# A nanobody interface on a Pseudomonas transcriptional regulator

The target was a transcriptional regulator from Pseudomonas, or possibly one domain of it: MSMAMTSQQQVEYLIGQVNALVGQIKLAKNSKGELGRIQAAEQLGHLRGYLTSLEHGGLILQQDGGRLHAALDRYAHFLKGHA

The starting binder was a nanobody of 126 residues: QVQLQESGGGLVQAGGSLRLSCAASGGTLSRYNVAWFRQAPGKAREFAAGINAGDGSTDYEDSVKGRFTISRDNAKNTMYLQMNSLKPEDTAVYYCAANSKLPFDLLGVPSAYKYWGKGTQVTVSS

Predicted structure:
Amino acid sequence: MSMAMTSQQQVEYLIGQVNALVGQIKLAKNSKGELGRIQAAEQLGHLRGYLTSLEHGGLILQQDGGRLHAALDRYAHFLKGHA
Amino acid sequence: QVQLQESGGGLVQAGGSLRLSCAASGGTLSRYNVAWFRQAPGKAREFAAGINAGDGSTDYEDSVKGRFTISRDNAKNTMYLQMNSLKPEDTAVYYCAANSKLPFDLLGVPSAYKYWGKGTQVTVSS
Repeated sequence: MSMAMTSQQQVEYLIGQVNALVGQIKLAKNSKGELGRIQAAEQLGHLRGYLTSLEHGGLILQQDGGRLHAALDRYAHFLKGHA
Repeated sequence: QVQLQESGGGLVQAGGSLRLSCAASGGTLSRYNVAWFRQAPGKAREFAAGINAGDGSTDYEDSVKGRFTISRDNAKNTMYLQMNSLKPEDTAVYYCAANSKLPFDLLGVPSAYKYWGKGTQVTVSS
């Protein structure tokens, strides 16, 4: 019996982790903590890789993938510009 | 679990107006990112308009800006899409969608929505 995630479950996982990342970024900005910023940047990198893997596997619509990349890029810019 | 039911679709002449409704039950709609998507035959679902759960800000697909207005009546737990100056290319099945876990930047991403209505047909004759 396989315990592997379905394509929909993988996309839902990504979306949930993006939502969690937004929370991490807000906490890092409020606390001014360098550790929080590093953790958010690391999570952002993980999510970029996860998204790319879903795109290569055909598990996410091209338009959805593009919009998610744009959101992650905005979060990266926010972390860099006003940390 | 929120359950969504669209209504208000129909046949209308080009230049006309329709108001779509999306009634919610089993959850308080104001706590959700909510959106209208549309799907023409043979095409993928496309974003039309959305409301962010956080600050209540709205976003629109460029092709409907200025013609469509999304709104929410919290007392009736209902979302609306006012569609004016309708064109034949607006012909589609219109779906309402919701998800309380969406980041505000993902209003226009169909795959990010967990709850969907069954759709209502809008047909705009030329």

The site lay on a largely helical surface of the target, with Ile15, Asn19 and Val22 on one stretch and Asp64, Arg67, Leu68, Arg74 and Tyr75 on another. The nanobody reached it mainly through CDR3, its third hypervariable loop, while framework residue Glu61 formed a salt bridge with the target's Arg67. Residues are numbered sequentially along each chain, without an antibody numbering scheme.

All structures and outcomes here were predicted by computation, and none was measured in an assay. Each design carried one replacement in the nanobody and was compared with the current lead, the best design up to that point, beginning with the starting sequence.

## The CDR3 loop at Asn19 and Asp64

The first design, Pro103Ala, left computed binding about the same. Pro103 had rested against the target's Asn19 and Val22, but the alanine variant could not be placed on the target with confidence, so its contacts were unknown. A small nonpolar side chain may have been an adequate substitute for the ring. The current lead kept its proline.

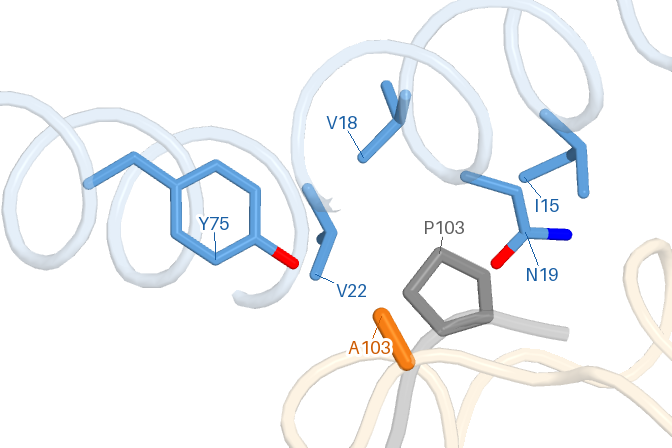
Pro103Ala near the target's Asn19 and Val22, with the old side chain in gray, the new one in orange and target residues in blue. These views use one predicted model apiece and draw its polar contacts as dashes; the text follows the consensus of the predictions, so the two can differ.

With Val109Tyr, the modelled interface deteriorated. The valine had packed against Asp64 and Arg67 of the target, and no reliable binding arrangement emerged for the tyrosine variant. A large aromatic ring may have been difficult to fit where a compact side chain had sat. Valine was retained.

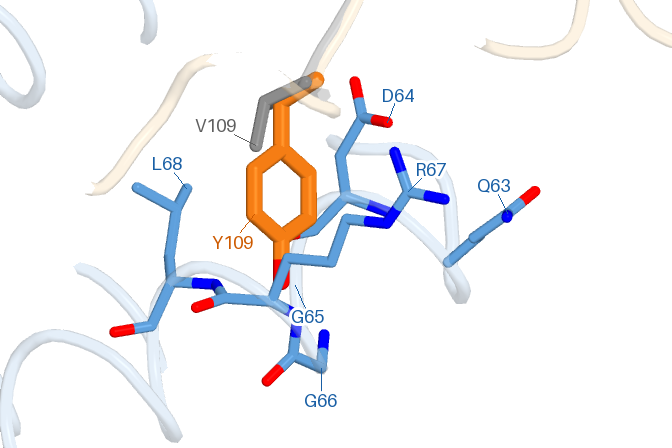
Val109Tyr, superimposed on the earlier design's pose, with the target's Asp64, Arg67 and Leu68.

Lys101Gly raised computed binding, and this design became the current lead. Lysine had used only its backbone to hydrogen-bond with the target's Asn19, and glycine kept that bond, so the contacts alone did not explain the gain. Glycine can adopt backbone angles that are unfavorable for other residues, which may have let the loop settle more comfortably.

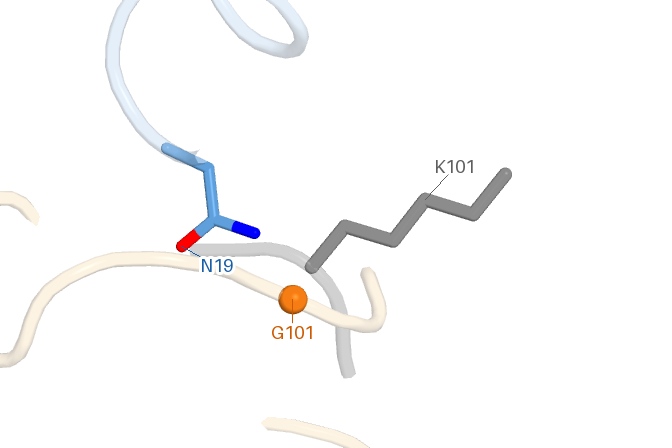
Lys101Gly beside the target's Asn19.

Computed binding went down with Pro103Asn, which was set aside. The variant had no dependable pose to compare with proline's packing on the target's Asn19 and Val22. Since alanine had been tolerated, albeit in an earlier lead, loss of the rigid ring was probably not the whole cause. A polar amide may have been a poor neighbor for the hydrophobic Val22.

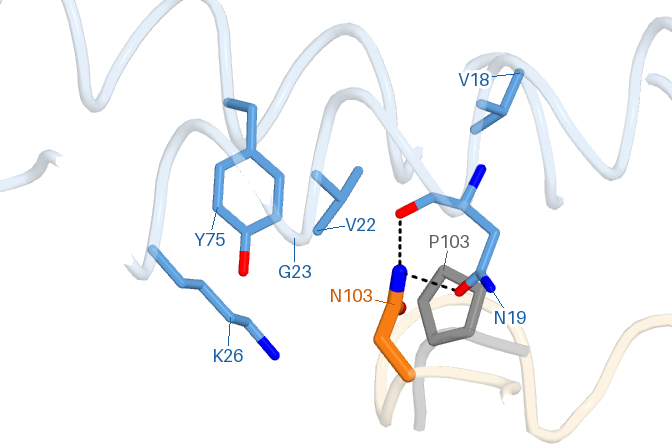
Pro103Asn with the target's Val18, Asn19, Val22 and Tyr75.

Gly101Ala caused the modelled interface to deteriorate sharply. Glycine's backbone had bonded to the target's Asn19, whereas the alanine design gave no trustworthy placement. Adding just a methyl group thus had a large effect, consistent with a loop shape that favored glycine. Simple crowding was an incomplete explanation, however, because the much larger lysine had made the same bond. Glycine stayed.

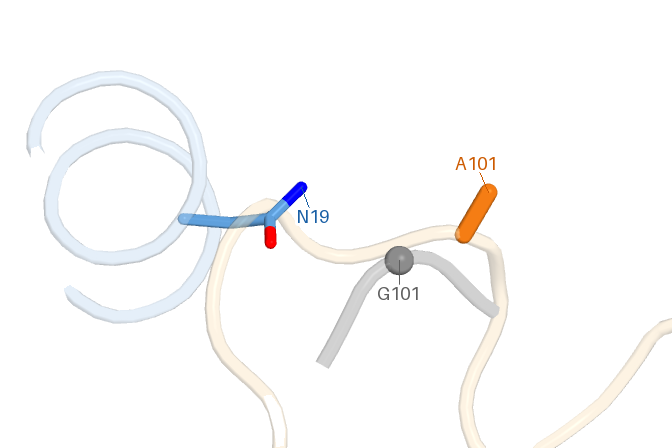
Gly101Ala, overlaid on the earlier design's pose, next to the target's Asn19.

The next design, Pro110Val, sent computed binding up by a large margin and took over as the current lead. Proline had packed on the target's Asp64. Valine instead packed on Leu61, in a target loop, and formed a backbone hydrogen bond with Asp64. Proline lacks the amide hydrogen that other residues can donate, so the replacement plausibly supplied both a bond donor and a hydrophobic partner for the leucine.

The effects reached beyond position 110. The nanobody's Ser111 stopped packing on Asp64, but its framework engaged the target more fully: the backbone of Arg45 hydrogen-bonded to Gln63, Phe47 packed on Arg67, and Glu61 regained the salt bridge with Arg67 seen in the starting design. Any of these changes could have contributed.

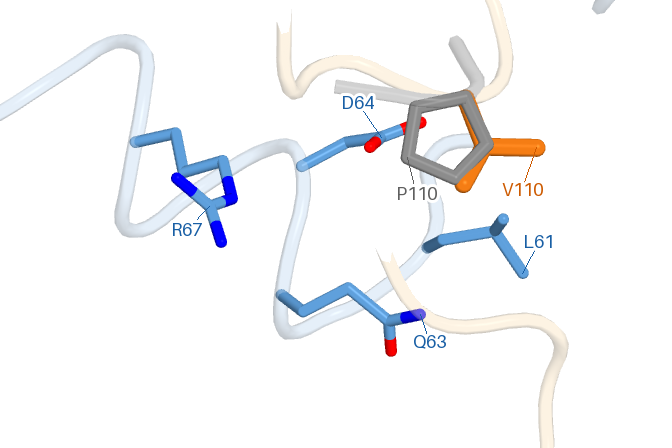
Pro110Val among the target's Leu61, Gln63, Asp64 and Arg67.

## The Arg74–Tyr75 patch and the neighboring surface

Asp105His lowered computed binding and was not kept. In the current lead, the aspartate packed on the target's Ala71 and Tyr75, formed a salt bridge with Arg74 and hydrogen-bonded to Tyr75. Histidine lay against Arg74 and Tyr75 but made neither polar interaction. Its mostly uncharged ring apparently could not stand in for a carboxylate beside an arginine and a tyrosine hydroxyl.

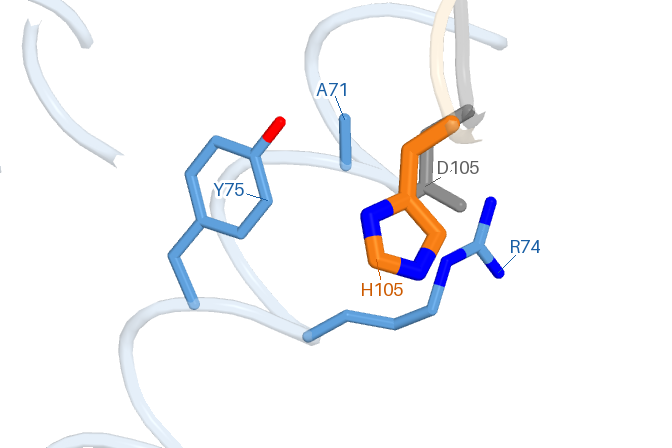
Asp105His facing the target's Ala71, Arg74 and Tyr75.

When Val109Asn was introduced, computed binding fell steeply. Valine's packing on the target's Asp64 and Arg67 gave way to a model too uncertain to interpret. Asparagine is close to valine in size, which suggested that the position needed nonpolar character, even between charged neighbors. Such residues have carbon atoms along their side chains against which a valine can pack. The current lead was unchanged.

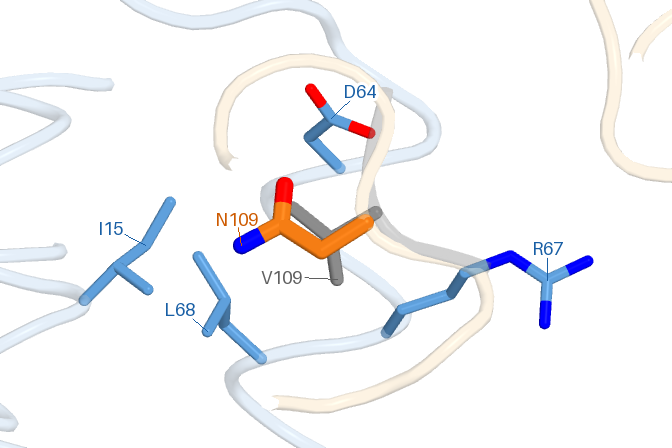
Val109Asn, placed on the earlier design's pose, with the target's Ile15, Asp64, Arg67 and Leu68.

The modelled interface improved with Asp105Glu, and the replacement was carried forward. Glutamate preserved the hydrogen bond to the target's Tyr75 and packed on Ala71, Arg74 and Tyr75, although aspartate's salt bridge to Arg74 was no longer present. The extra methylene group probably let the side chain lie along the helix while still reaching the tyrosine. A direct ion pair was therefore not required for the better prediction.

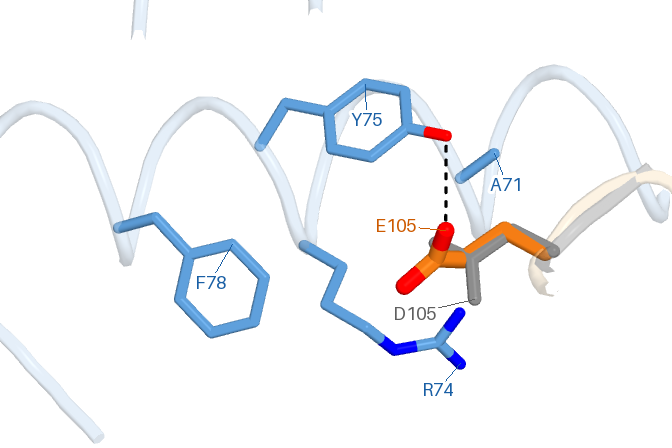
Asp105Glu with the target's Ala71, Arg74, Tyr75 and Phe78.

Phe104Tyr made no appreciable difference to computed binding. Neither ring maintained contact with the target, so the added hydroxyl had no evident partner there, despite lying between loop residues that did touch it. The current lead kept phenylalanine.

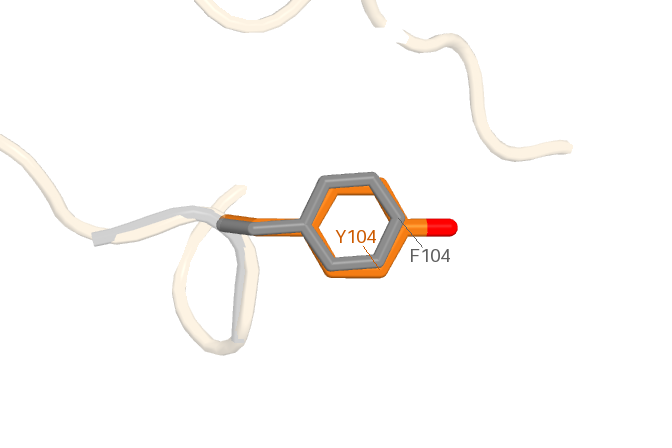
Phe104Tyr, with no target residue near enough to be drawn.

After Ala112Ser, the modelled interface was about as good as before, and alanine was retained. Both small side chains packed on the target's Ile15. Elsewhere, the nanobody's Leu102 gained contact with Asn19 while its Leu106 lost contact with Leu68. The position seemed to accept a hydroxyl without profiting from it.

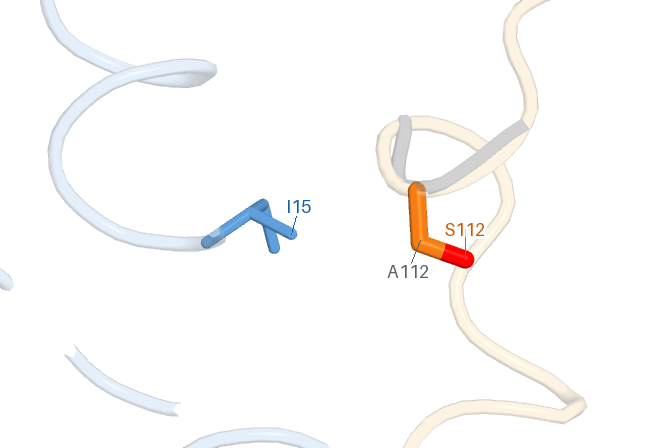
Ala112Ser against the target's Ile15.

## Around Arg67, Tyr75 and Ile15

Gly108Gln brought computed binding down. Glycine had hydrogen-bonded to the target's Arg67 through its backbone, whereas glutamine bonded through its side chain and also packed on the arginine. In exchange, the nanobody lost the packing of Phe47 on Arg67 and of Leu106 on Leu68. The new side chain appeared to disturb its neighbors more than its own contacts were worth, and glycine remained.

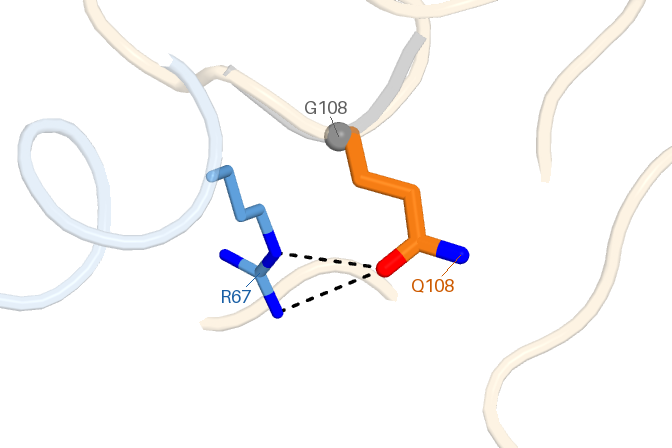
Gln108 in place of glycine (Gly108Gln), beside the target's Arg67.

The modelled interface also deteriorated with Glu105Met, which was discarded. Methionine covered the same target residues as glutamate, namely Ala71, Arg74 and Tyr75, but did not hydrogen-bond to the tyrosine. Because the two side chains have similar reach, the comparison suggested that the carboxylate contributed something that packing alone could not supply.

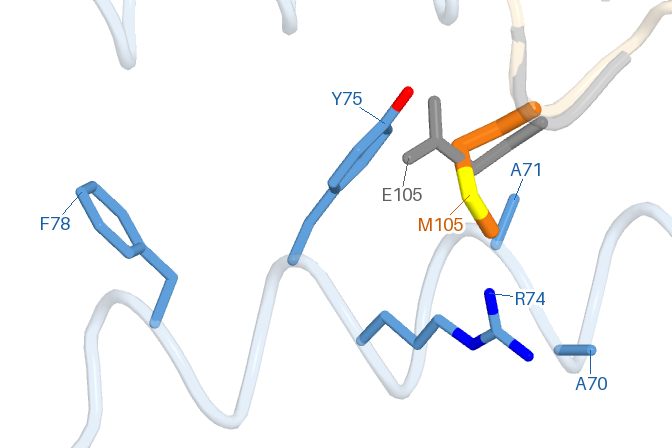
Glu105Met near the target's Ala71, Arg74, Tyr75 and Phe78.

With Val109Met, computed binding dropped. By this stage the valine packed on the target's Asp64, Arg67 and Leu68. Methionine kept Asp64 and Leu68 and reached Ile15, but left Arg67. Other nanobody contacts disappeared too: Pro103 with Val22, Val110 with Leu61, and Ala112 with Ile15. The longer side chain may have shifted the whole loop, implying that hydrophobicity had to come with a compact shape. Valine stayed in the current lead.

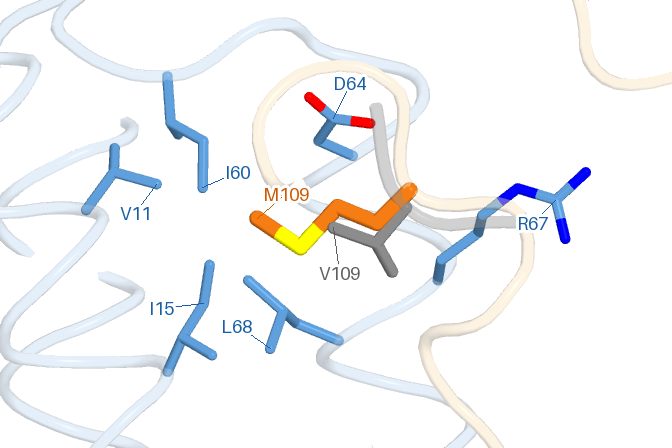
Val109Met among the target's Ile15, Asp64, Arg67 and Leu68.

Glu105Val produced a large fall in computed binding and was not adopted. Valine touched the target's Ala71 and Tyr75, but lacked both glutamate's packing on Arg74 and its hydrogen bond to Tyr75. The nanobody's Leu106 also lost contact with Leu68. A short, branched, nonpolar side chain seemed poorly matched to a patch that favored reach and a polar tip.

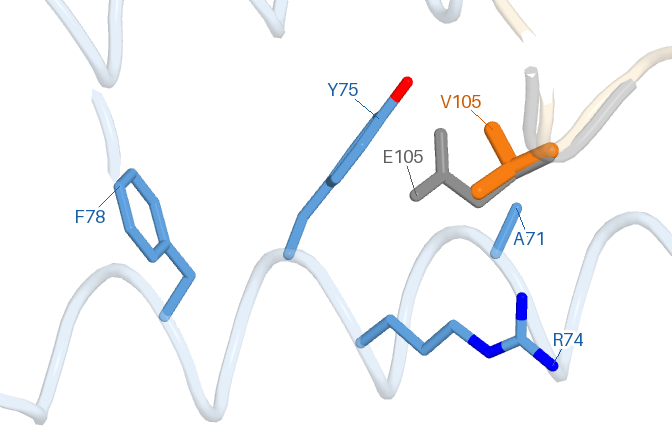
Glu105Val with the target's Ala71, Arg74 and Tyr75.

Removing the side chain with Glu105Gly made the modelled interface deteriorate, so glutamate was kept. Glycine only grazed the target's Arg67, Ala71 and Arg74. The backbone of the nanobody's Phe104 picked up a hydrogen bond to Tyr75, while Leu106 lost its packing on Val18. That substitute bond, perhaps allowed by a more flexible loop, may explain why glycine cost less than valine.

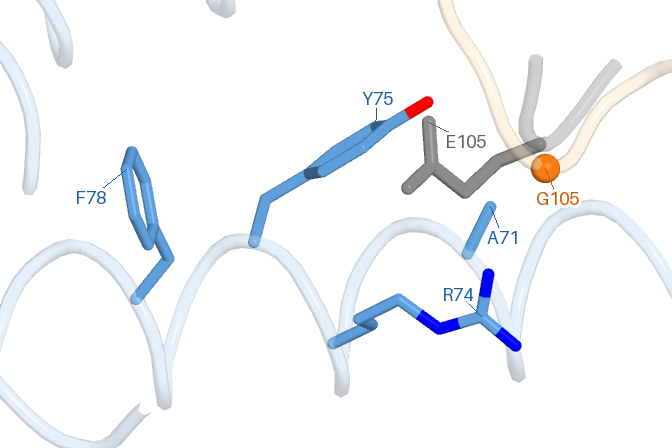
Glu105Gly opposite the target's Ala71, Arg74 and Tyr75.

For Ala112Trp, computed binding went down markedly, and alanine was retained. Tryptophan still packed on the target's Ile15 and extended to Glu12. The nanobody's Val109 also gained contact with Ile15, but Glu105 lost its packing on Ala71. Given that serine had been tolerated, bulk was the likely problem: the indole ring may have pushed the loop out of its preferred position.

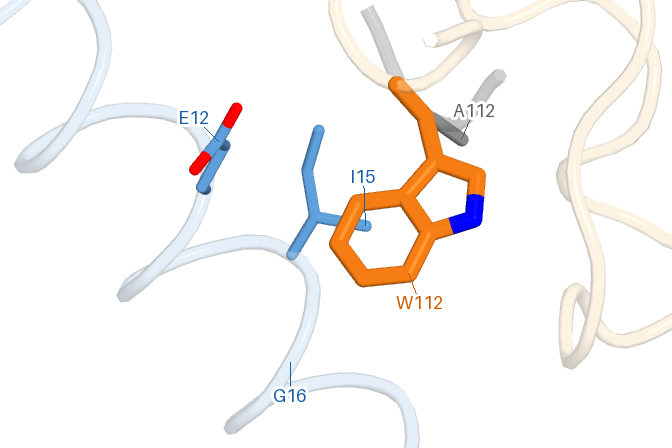
Ala112Trp with the target's Glu12, Ile15 and Gly16.

## What the target wants from a binder

The best design overall was Lys101Gly/Asp105Glu/Pro110Val. Its computed binding was far above that of the starting nanobody, and its interface was predicted with confidence.

Its sequence was: QVQLQESGGGLVQAGGSLRLSCAASGGTLSRYNVAWFRQAPGKAREFAAGINAGDGSTDYEDSVKGRFTISRDNAKNTMYLQMNSLKPEDTAVYYCAANSGLPFELLGVVSAYKYWGKGTQVTVSS

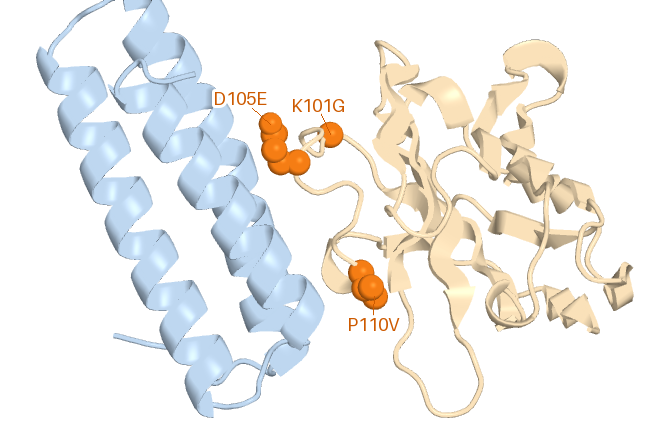
The whole final complex, with the target in pale blue, the nanobody in pale orange and the side chains that differ from the start as orange spheres.

The predictions favored a CDR3 loop that brought its backbone close to the target's polar groups. Glycine was preferred at binder position 101, beside Asn19, and at 108, beside Arg67. At 110, valine offered a backbone bond to Asp64 and hydrophobic contact with Leu61. Position 105 did best with an acidic side chain, glutamate above aspartate, that hydrogen-bonded to Tyr75 while lying along Ala71 and Arg74.

Elsewhere the models favored compact side chains: proline or perhaps alanine at 103 against Val22, valine at 109 against Asp64, Arg67 and Leu68, and alanine or serine at 112 against Ile15. Position 104 was indifferent to the choice of phenylalanine or tyrosine. The binder's Leu106 on Val18 and Leu68, Ser111 on Asp64, and framework residues Arg45, Phe47 and Glu61 around Gln63 and Arg67 completed the interface, although none was varied.

The predictions argued against alanine at 101, polar amides at 103, 108 or 109, larger side chains at 109, a bulky ring at 112, and loss of the carboxylate at 105. New contacts made by a bigger residue were repeatedly accompanied by losses elsewhere, so the models favored replacements that preserved the fit of the whole loop.